Side-chain substitutions in a minibinder against a phage minor tail protein

The target was a minor tail protein from the Ruthgordonvirinae bacteriophages, or possibly one domain of it.

Target sequence: MTDSDQADAVDEVQDDTPHPLTDSVYGEVDDEGREVVIAPDDSLAYIGQRLMDIEVAIYRAPVQIAKARDAESVAQDRLDEAKAHALARVKAAAKLTVPEAEAKVFLATRDERRALAVATARYEYAKDVNRSLDREKDALQTRSANLRAQANLAGRGGA

Starting minibinder, 69 residues: MAEELYRMSPEEFLRILKEYGRKHGNKAAFRFAAFMEHRPGISVQQLVDDLLFKIDDEELERIAEFARQ

Structure prediction before any mutation:
């Protein structure tokens, strides 16, 4: 019995380089403990496995993004607190112009400023990964539909 | 704490991650390590950030414990 529900294949290929989390090459361990690298192919089974792996990453992405956003918020709060403490110390130690006080506070908060910059970069990275996963998922779904359509045509021809 | 992982070279981290995946049957960790071995110039921090899209923090702590052995 042949089911011909393949009909809606769309041959749209995005030119973006896949993110490392979406790469089509991966390894397995055989029964003897040897590593093997599984090269990508165009089989429906391979594409199905790739889609499952990507779905796991998509599922985890909101948690990773939320954690990174939280870490950025904490780093910002710590910087704000460090600025307040540094300003109080600077004002207590000397009479300074506003620019002089700001310069001393800036130097005194170097560690907190670096921590915020790192947290911001990691938050932006997590969002970038999430967008790449969506693109790869769409591409794999299109390839799957195309392969199903091809298989249906070949089956009709060869049956 | 997974802090000791960041003291490793990327190559050492990936070797340990692959051994962990093999020994504990964690295919996601094994596949990730096998793929990333061919991607030069990636720091351990970025490797861990990427890995956490595939495993949770508790698994990462288990990997850190494995590395101490």
């Amino acid at each position: 019995m042949t089911d011909s529900d393949q009909a809606d294949a769309v041959d749209e290929v995005q030119d973006d380089t896949p993110h490392p989390l979406t790469d089509s090459v991966y390894g397995e361990v055989d029964d003897e403990g040897r590593e093997v690298v599984i090269a990508p192919d165009d089989s429906l089974a391979y594409i199905g496995q790739r889609l499952m792996d990507i779905e796991v990453a998509i599922y985890r992405a909101p948690v990773q993004i939320a954690k990174a956003r939280d870490a950025e918020s904490v780093a910002q709060d710590r910087l704000d607190e460090a600025k307040a403490h540094a300003l109080a110390r600077v004002k207590a130690a000397a009479k300074l112009t506003v620019p002089e006080a700001e310069a001393k506070v800036f130097l005194a908060t170097r560690d907190e400023r670096r921590a915020l910059a790192v947290a911001t970069a990691r938050y932006e990275y997590a969002k970038d990964v999430n967008r790449s996963l969506d693109r790869e998922k769409d591409a794999l779904q299109t390839r799957s539909a195309n392969l199903r359509a091809q298989a249906n045509l070949a089956g009709r021809g060869g049956a | 704490m997974a802090e000791e992982l960041y003291r490793m070279s990327p190559e050492e981290f990936l070797r340990i991650l692959k051994e962990y995946g093999r020994k504990h049957g964690n295919k996601a960790a094994f596949r990730f390590a096998a793929f990333m071995e061919h991607r030069p110039g990636i720091s351990v921090q970025q490797l861990v950030d990427d890995l956490l899209f595939k495993i949770d923090d508790e698994e990462l702590e288990r990997i850190a414990e494995f590395a101490r052995q």

The site on the target combined an acidic stretch, from about L21 to E35, with a helical surface where nonpolar A57, A61, A126 and V129 lay among charged D53, R60, K67 and R122. The starting binder faced the acidic stretch mainly with helices 2 and 3, and the helical surface with helix 4. All structures and changes in binding described here came from computation, not experiment. Each step was made on, and compared with, the best design so far, called the current lead.

1. F35Q/K54Y altered binder F35, which rested on target D23 and V25, and binder K54, which only grazed target L21, V56 and R60. Our calculations indicated that the pair strongly favored complex formation, and the variant became the current lead. In a shifted pose, Y54 hydrogen-bonded to target R50 and lay against D53 and A57, while Q35 brushed target Y46, R50 and E136. Binder R31, D50 and F53 also gained contacts. Tyrosine's mix of packing and hydrogen bonding may have helped, but neither substitution was tested alone.

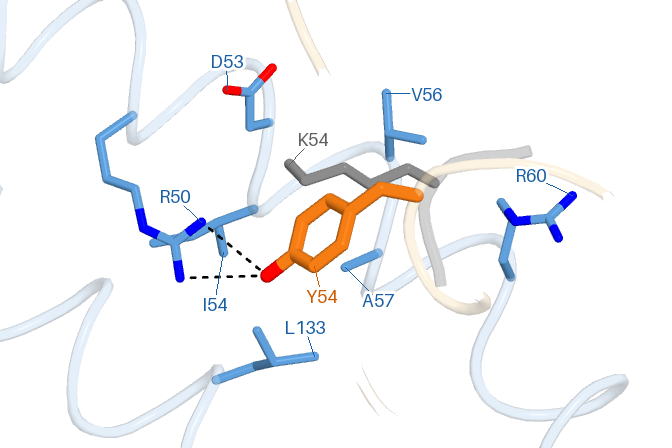
K54Y near target R50, D53 and A57, with the old side chain gray, the new one orange and target residues blue. Throughout, dashed lines are the polar contacts of just the one model drawn; the text goes by what most predictions agree on, which may be fewer bonds.

2. K27Y/Y54M replaced binder K27, which touched target E28, V29 and D30 and hydrogen-bonded to the V29 backbone, along with Y54, the partner of target R50. Modelled with the target, this variant was seemingly a much weaker binder, and it was dropped. No reliable pose emerged. Lost hydrogen bonds at either position could have been responsible.

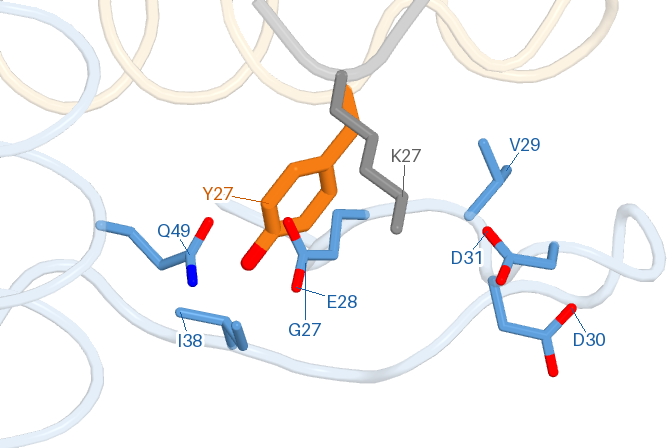
K27Y, overlaid on the earlier pose, beside target E28, V29 and D30.

3. R31K/D49L changed two charged binder residues. R31 formed salt bridges with target E28 and D53 and touched Q49, while D49 paired with target R122 and touched Y125. This form was predicted to grip the target less tightly, so the current lead stayed. The binder moved, with K31 meeting target Y26 and keeping only the D53 bridge, and L49 lying against R122 and Y125. Lysine may have replaced arginine's broad charged group poorly, although leucine's effect could not be separated.

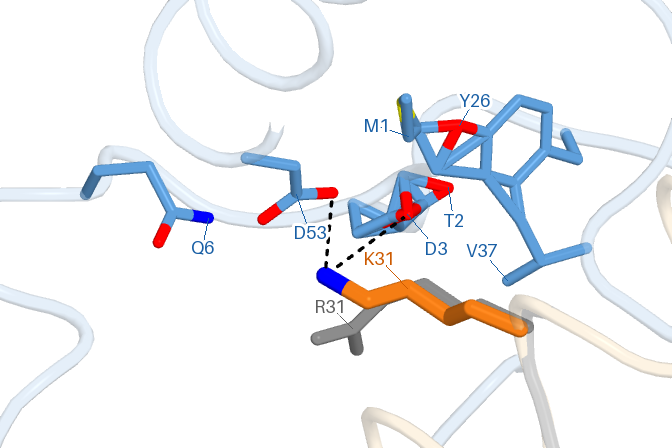
R31K near target Y26 and D53, with the old binder overlaid on the new pose.

4. Q45E put a negative charge on helix 4, where glutamine had leaned on target R122. If edited this way, the binder was expected to bind less strongly, and Q45 was kept. The glutamate scarcely reached R122, and the pose shifted at the expense of contacts made by binder R31, D49 and D50. A nearby opposite charge evidently did not guarantee a salt bridge.

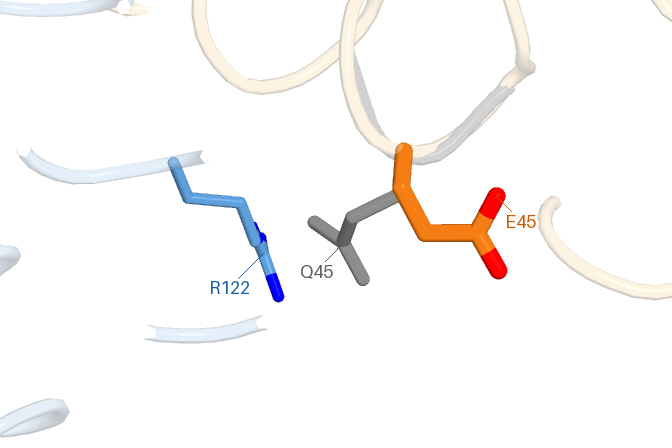
Q45E and target R122, with the old binder overlaid on the new pose.

5. A28L enlarged a helix 3 residue that had no consistent contact with the target. Our calculations indicated that it strongly disfavored complex formation, and it was discarded. The complex could not be modelled with confidence, so no contacts explained the result. Leucine may simply have needed more room than the position offered.

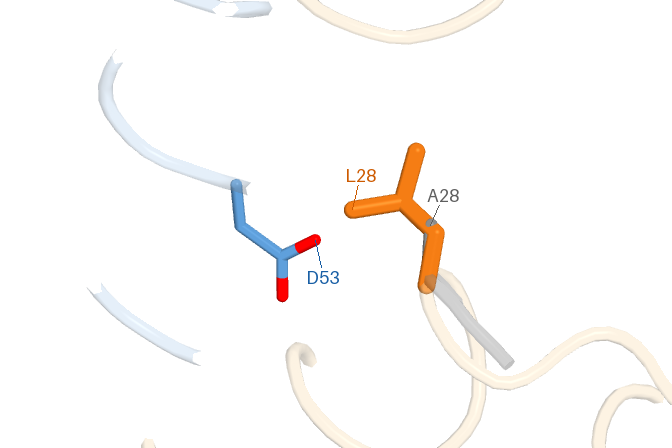
A28L, overlaid on the earlier pose, near target D53.

6. N26M changed a binder loop residue that made no lasting contact with the target. The modelled variant appeared to be a far weaker binder and was set aside. Methionine found no steady partner either, but the pose moved, separating binder R31 from target E28, D50 from V129, and F53 from N130. Asparagine often stabilizes turns, so it may have helped position the adjoining helix.

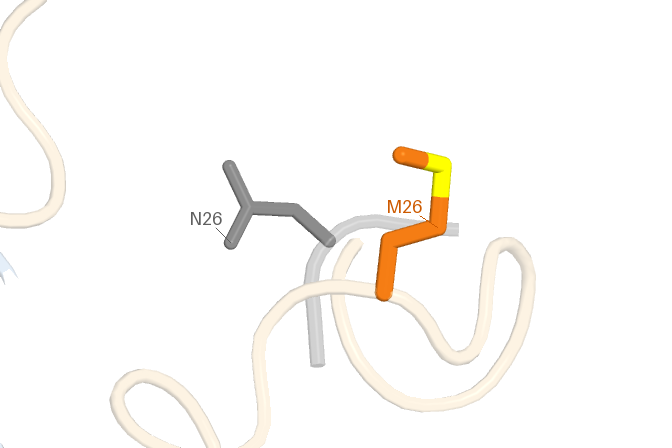
N26M, with the old binder overlaid on the new pose and no target residue close enough to draw.

7. Y54I exchanged the binder tyrosine that hydrogen-bonded to target R50 and lay on D53 and A57. The Y54I form was predicted to grip far less tightly, leaving the current lead unchanged. Isoleucine touched target L21 instead, in a shifted pose that brought binder M36 onto target P20 but cost contacts at binder D49, D50 and F53. A branched, wholly nonpolar side chain probably suited the charged surroundings poorly.

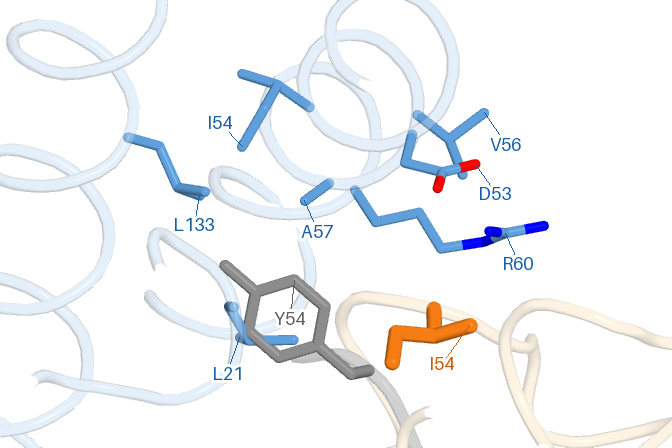
Y54I among target L21, D53, A57 and R60.

8. E37L removed a charge from helix 3, at a position with no stable target contact in the current lead. With this substitution, the binder was expected to bind much less strongly, so E37 stayed. No dependable pose was found, and the contacts offered no explanation. The glutamate might have supported the binder's own fold.

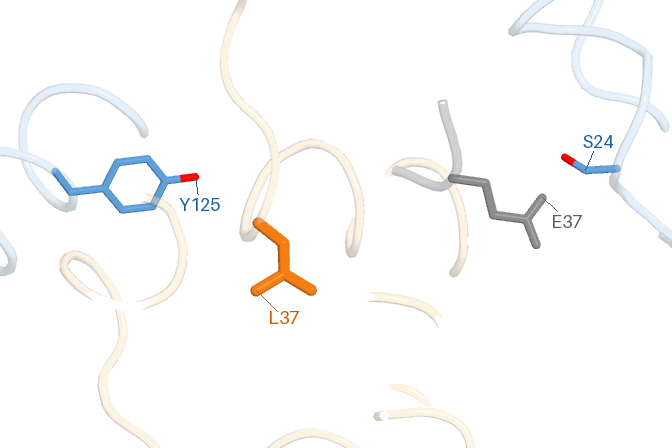
E37L, overlaid on the earlier pose, near target S24 and Y125.

9. F53W enlarged the binder ring that sat among target A57, A61, Q64, A126, V129, N130 and L133. The calculations indicated that it greatly disfavored complex formation, and it was not retained. Tryptophan touched the same residues, but the backbone hydrogen bond to target R60 disappeared, as did packing by binder D49 and D50. The larger ring probably pushed helix 4 out of position.

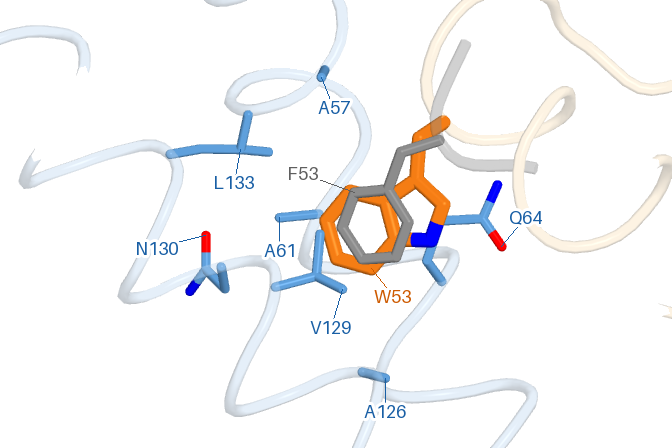
F53W among target A57, A61, Q64, A126, V129, N130 and L133.

10. R31Y placed an aromatic ring where the binder's arginine bridged target E28 and D53. In the model, this variant was seemingly a far weaker binder, and R31 was kept. It could not be placed reliably on the target. The result suggested that this acidic patch called for a positive charge, which tyrosine lacks.

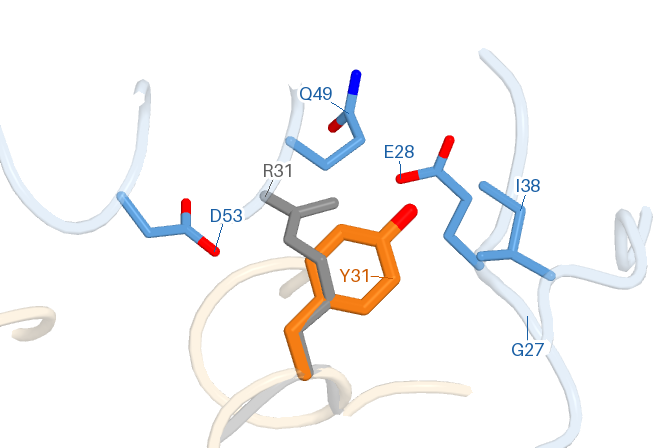
R31Y, overlaid on the earlier pose, near target E28, Q49 and D53.

11. Y54N put a small amide in place of the binder ring that contacted target R50, D53 and A57. This form was predicted to grip about as tightly, and the current lead kept its tyrosine. Asparagine lay against target D53 and hydrogen-bonded to its backbone. Set beside Y54I, this suggested that a well-placed hydrogen bond mattered more here than bulk.

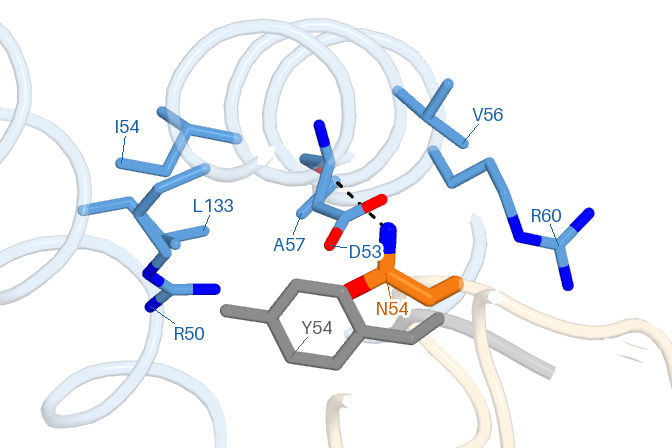
Y54N beside target R50, D53 and A57.

12. L52M altered a helix 4 residue whose backbone hydrogen-bonded to target R60 and Q64. If given methionine here, the binder was expected to bind about as strongly, and L52 remained. Both hydrogen bonds persisted. Because they came from the main chain, a similar nonpolar side chain probably made little difference.

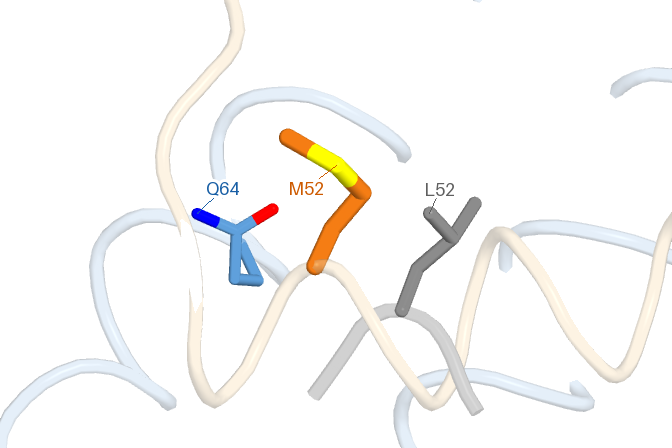
L52M next to target Q64.

13. D50L replaced the binder aspartate that hydrogen-bonded to target Y125 and touched V129. Our calculations indicated that this heavily disfavored complex formation, and the current lead stood. The variant yielded no trustworthy pose. Leucine resembles aspartate in shape but cannot accept a hydrogen bond through its side chain, a plausible reason for the loss.

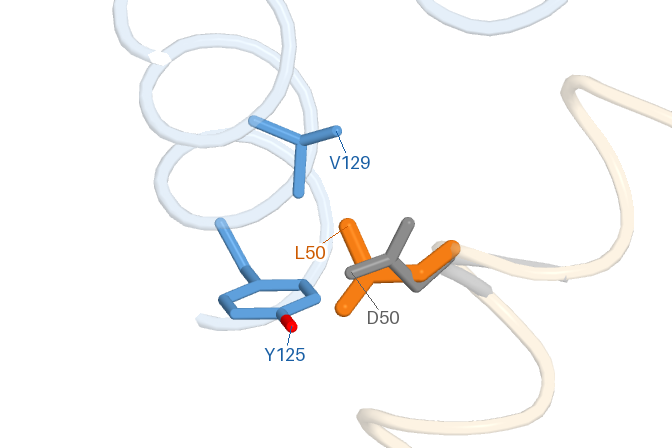
D50L, overlaid on the earlier pose, beside target Y125 and V129.

14. F53Y added a hydroxyl to the binder ring nestled against target A57, A61, A126 and V129. The modelled variant seemed a much weaker binder and was rejected. No convincing arrangement of the complex was found. Burying a hydroxyl without a partner is costly, and this largely nonpolar pocket may have offered none.

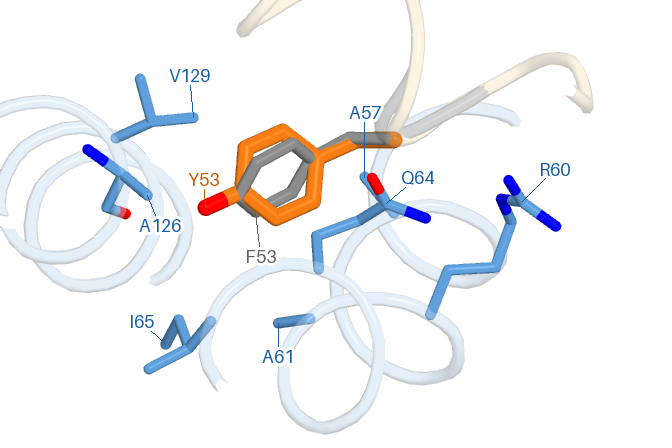
F53Y, overlaid on the earlier pose, among target A57, A61, Q64, A126 and V129.

15. D49I put a nonpolar side chain where the binder's aspartate formed a salt bridge with target R122 and touched Y125. The D49I form was predicted to grip more tightly and became the current lead. Isoleucine packed against target R122, Y125 and A126, while binder R31 traded its bridge to target E28 for contact with Y26. Nonpolar packing apparently outweighed the lost charge pair. Leucine in step 3 had not reached A126, but it came with R31K, which prevented a direct comparison.

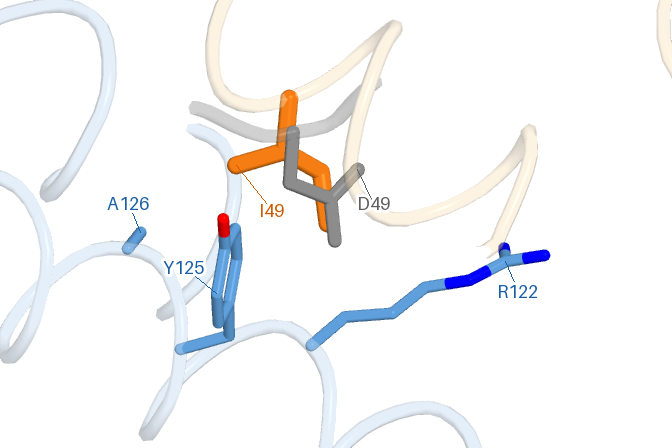
D49I against target R122, Y125 and A126.

16. F53I placed a smaller, branched side chain at the binder position whose ring filled the pocket around target A57, A61 and V129. So edited, the binder was expected to bind far less strongly, and F53 was retained. Modelling gave no credible pose. Together with the tryptophan and tyrosine variants, this suggested a pocket closely matched to phenylalanine in size, shape and polarity.

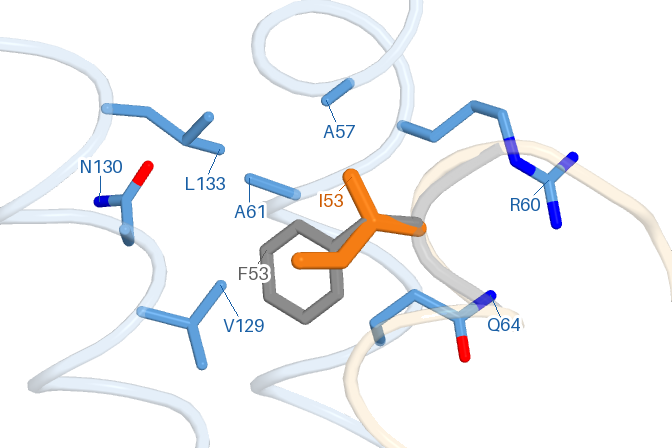
F53I, overlaid on the earlier pose, among target A57, A61, V129 and L133.

The best design overall was F35Q/D49I/K54Y, carrying the substitutions from steps 1 and 15. It was predicted to bind far better than the starting design, and its interface was modelled with confidence.

Final sequence: MAEELYRMSPEEFLRILKEYGRKHGNKAAFRFAAQMEHRPGISVQQLVIDLLFYIDDEELERIAEFARQ

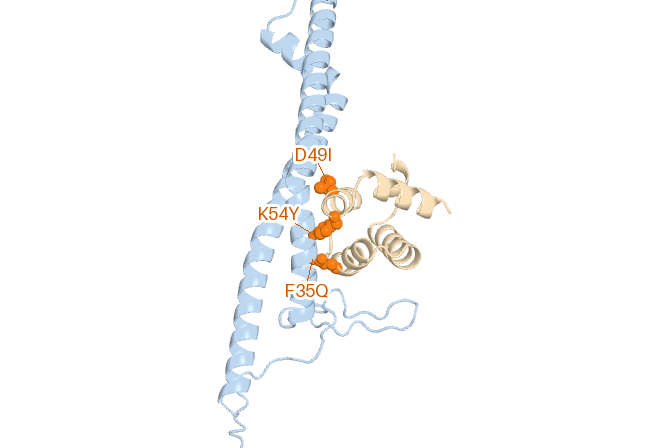
The whole final complex, with the target pale blue, the binder pale orange and the side chains that differ from the start as orange spheres.

For this target, the predictions favored an interface centered on binder helix 4. Position 53 needed phenylalanine in the pocket between the target's helices, and position 49 did best with isoleucine against target R122, Y125 and A126. Beside these nonpolar contacts, the models preferred hydrogen-bonding side chains: aspartate at 50 for target Y125, and tyrosine or asparagine at 54 near target R50 and D53. The backbone of binder residues 52, 53 and 55 held target R60, and position 52 accepted either leucine or methionine.

On helix 3, the predictions favored arginine at 31, paired with target D53. In the final model, binder Q35 also touched target V25 and hydrogen-bonded to R50, and binder D57 paired with target K67, although neither contribution was isolated.

The predictions argued against resizing F53 or making it polar, against purely nonpolar side chains at binder positions 50 and 54, and against glutamate at 45. They also disfavored the nonpolar replacements tried at binder N26, A28 and E37, so a residue without steady target contacts was not necessarily free to change.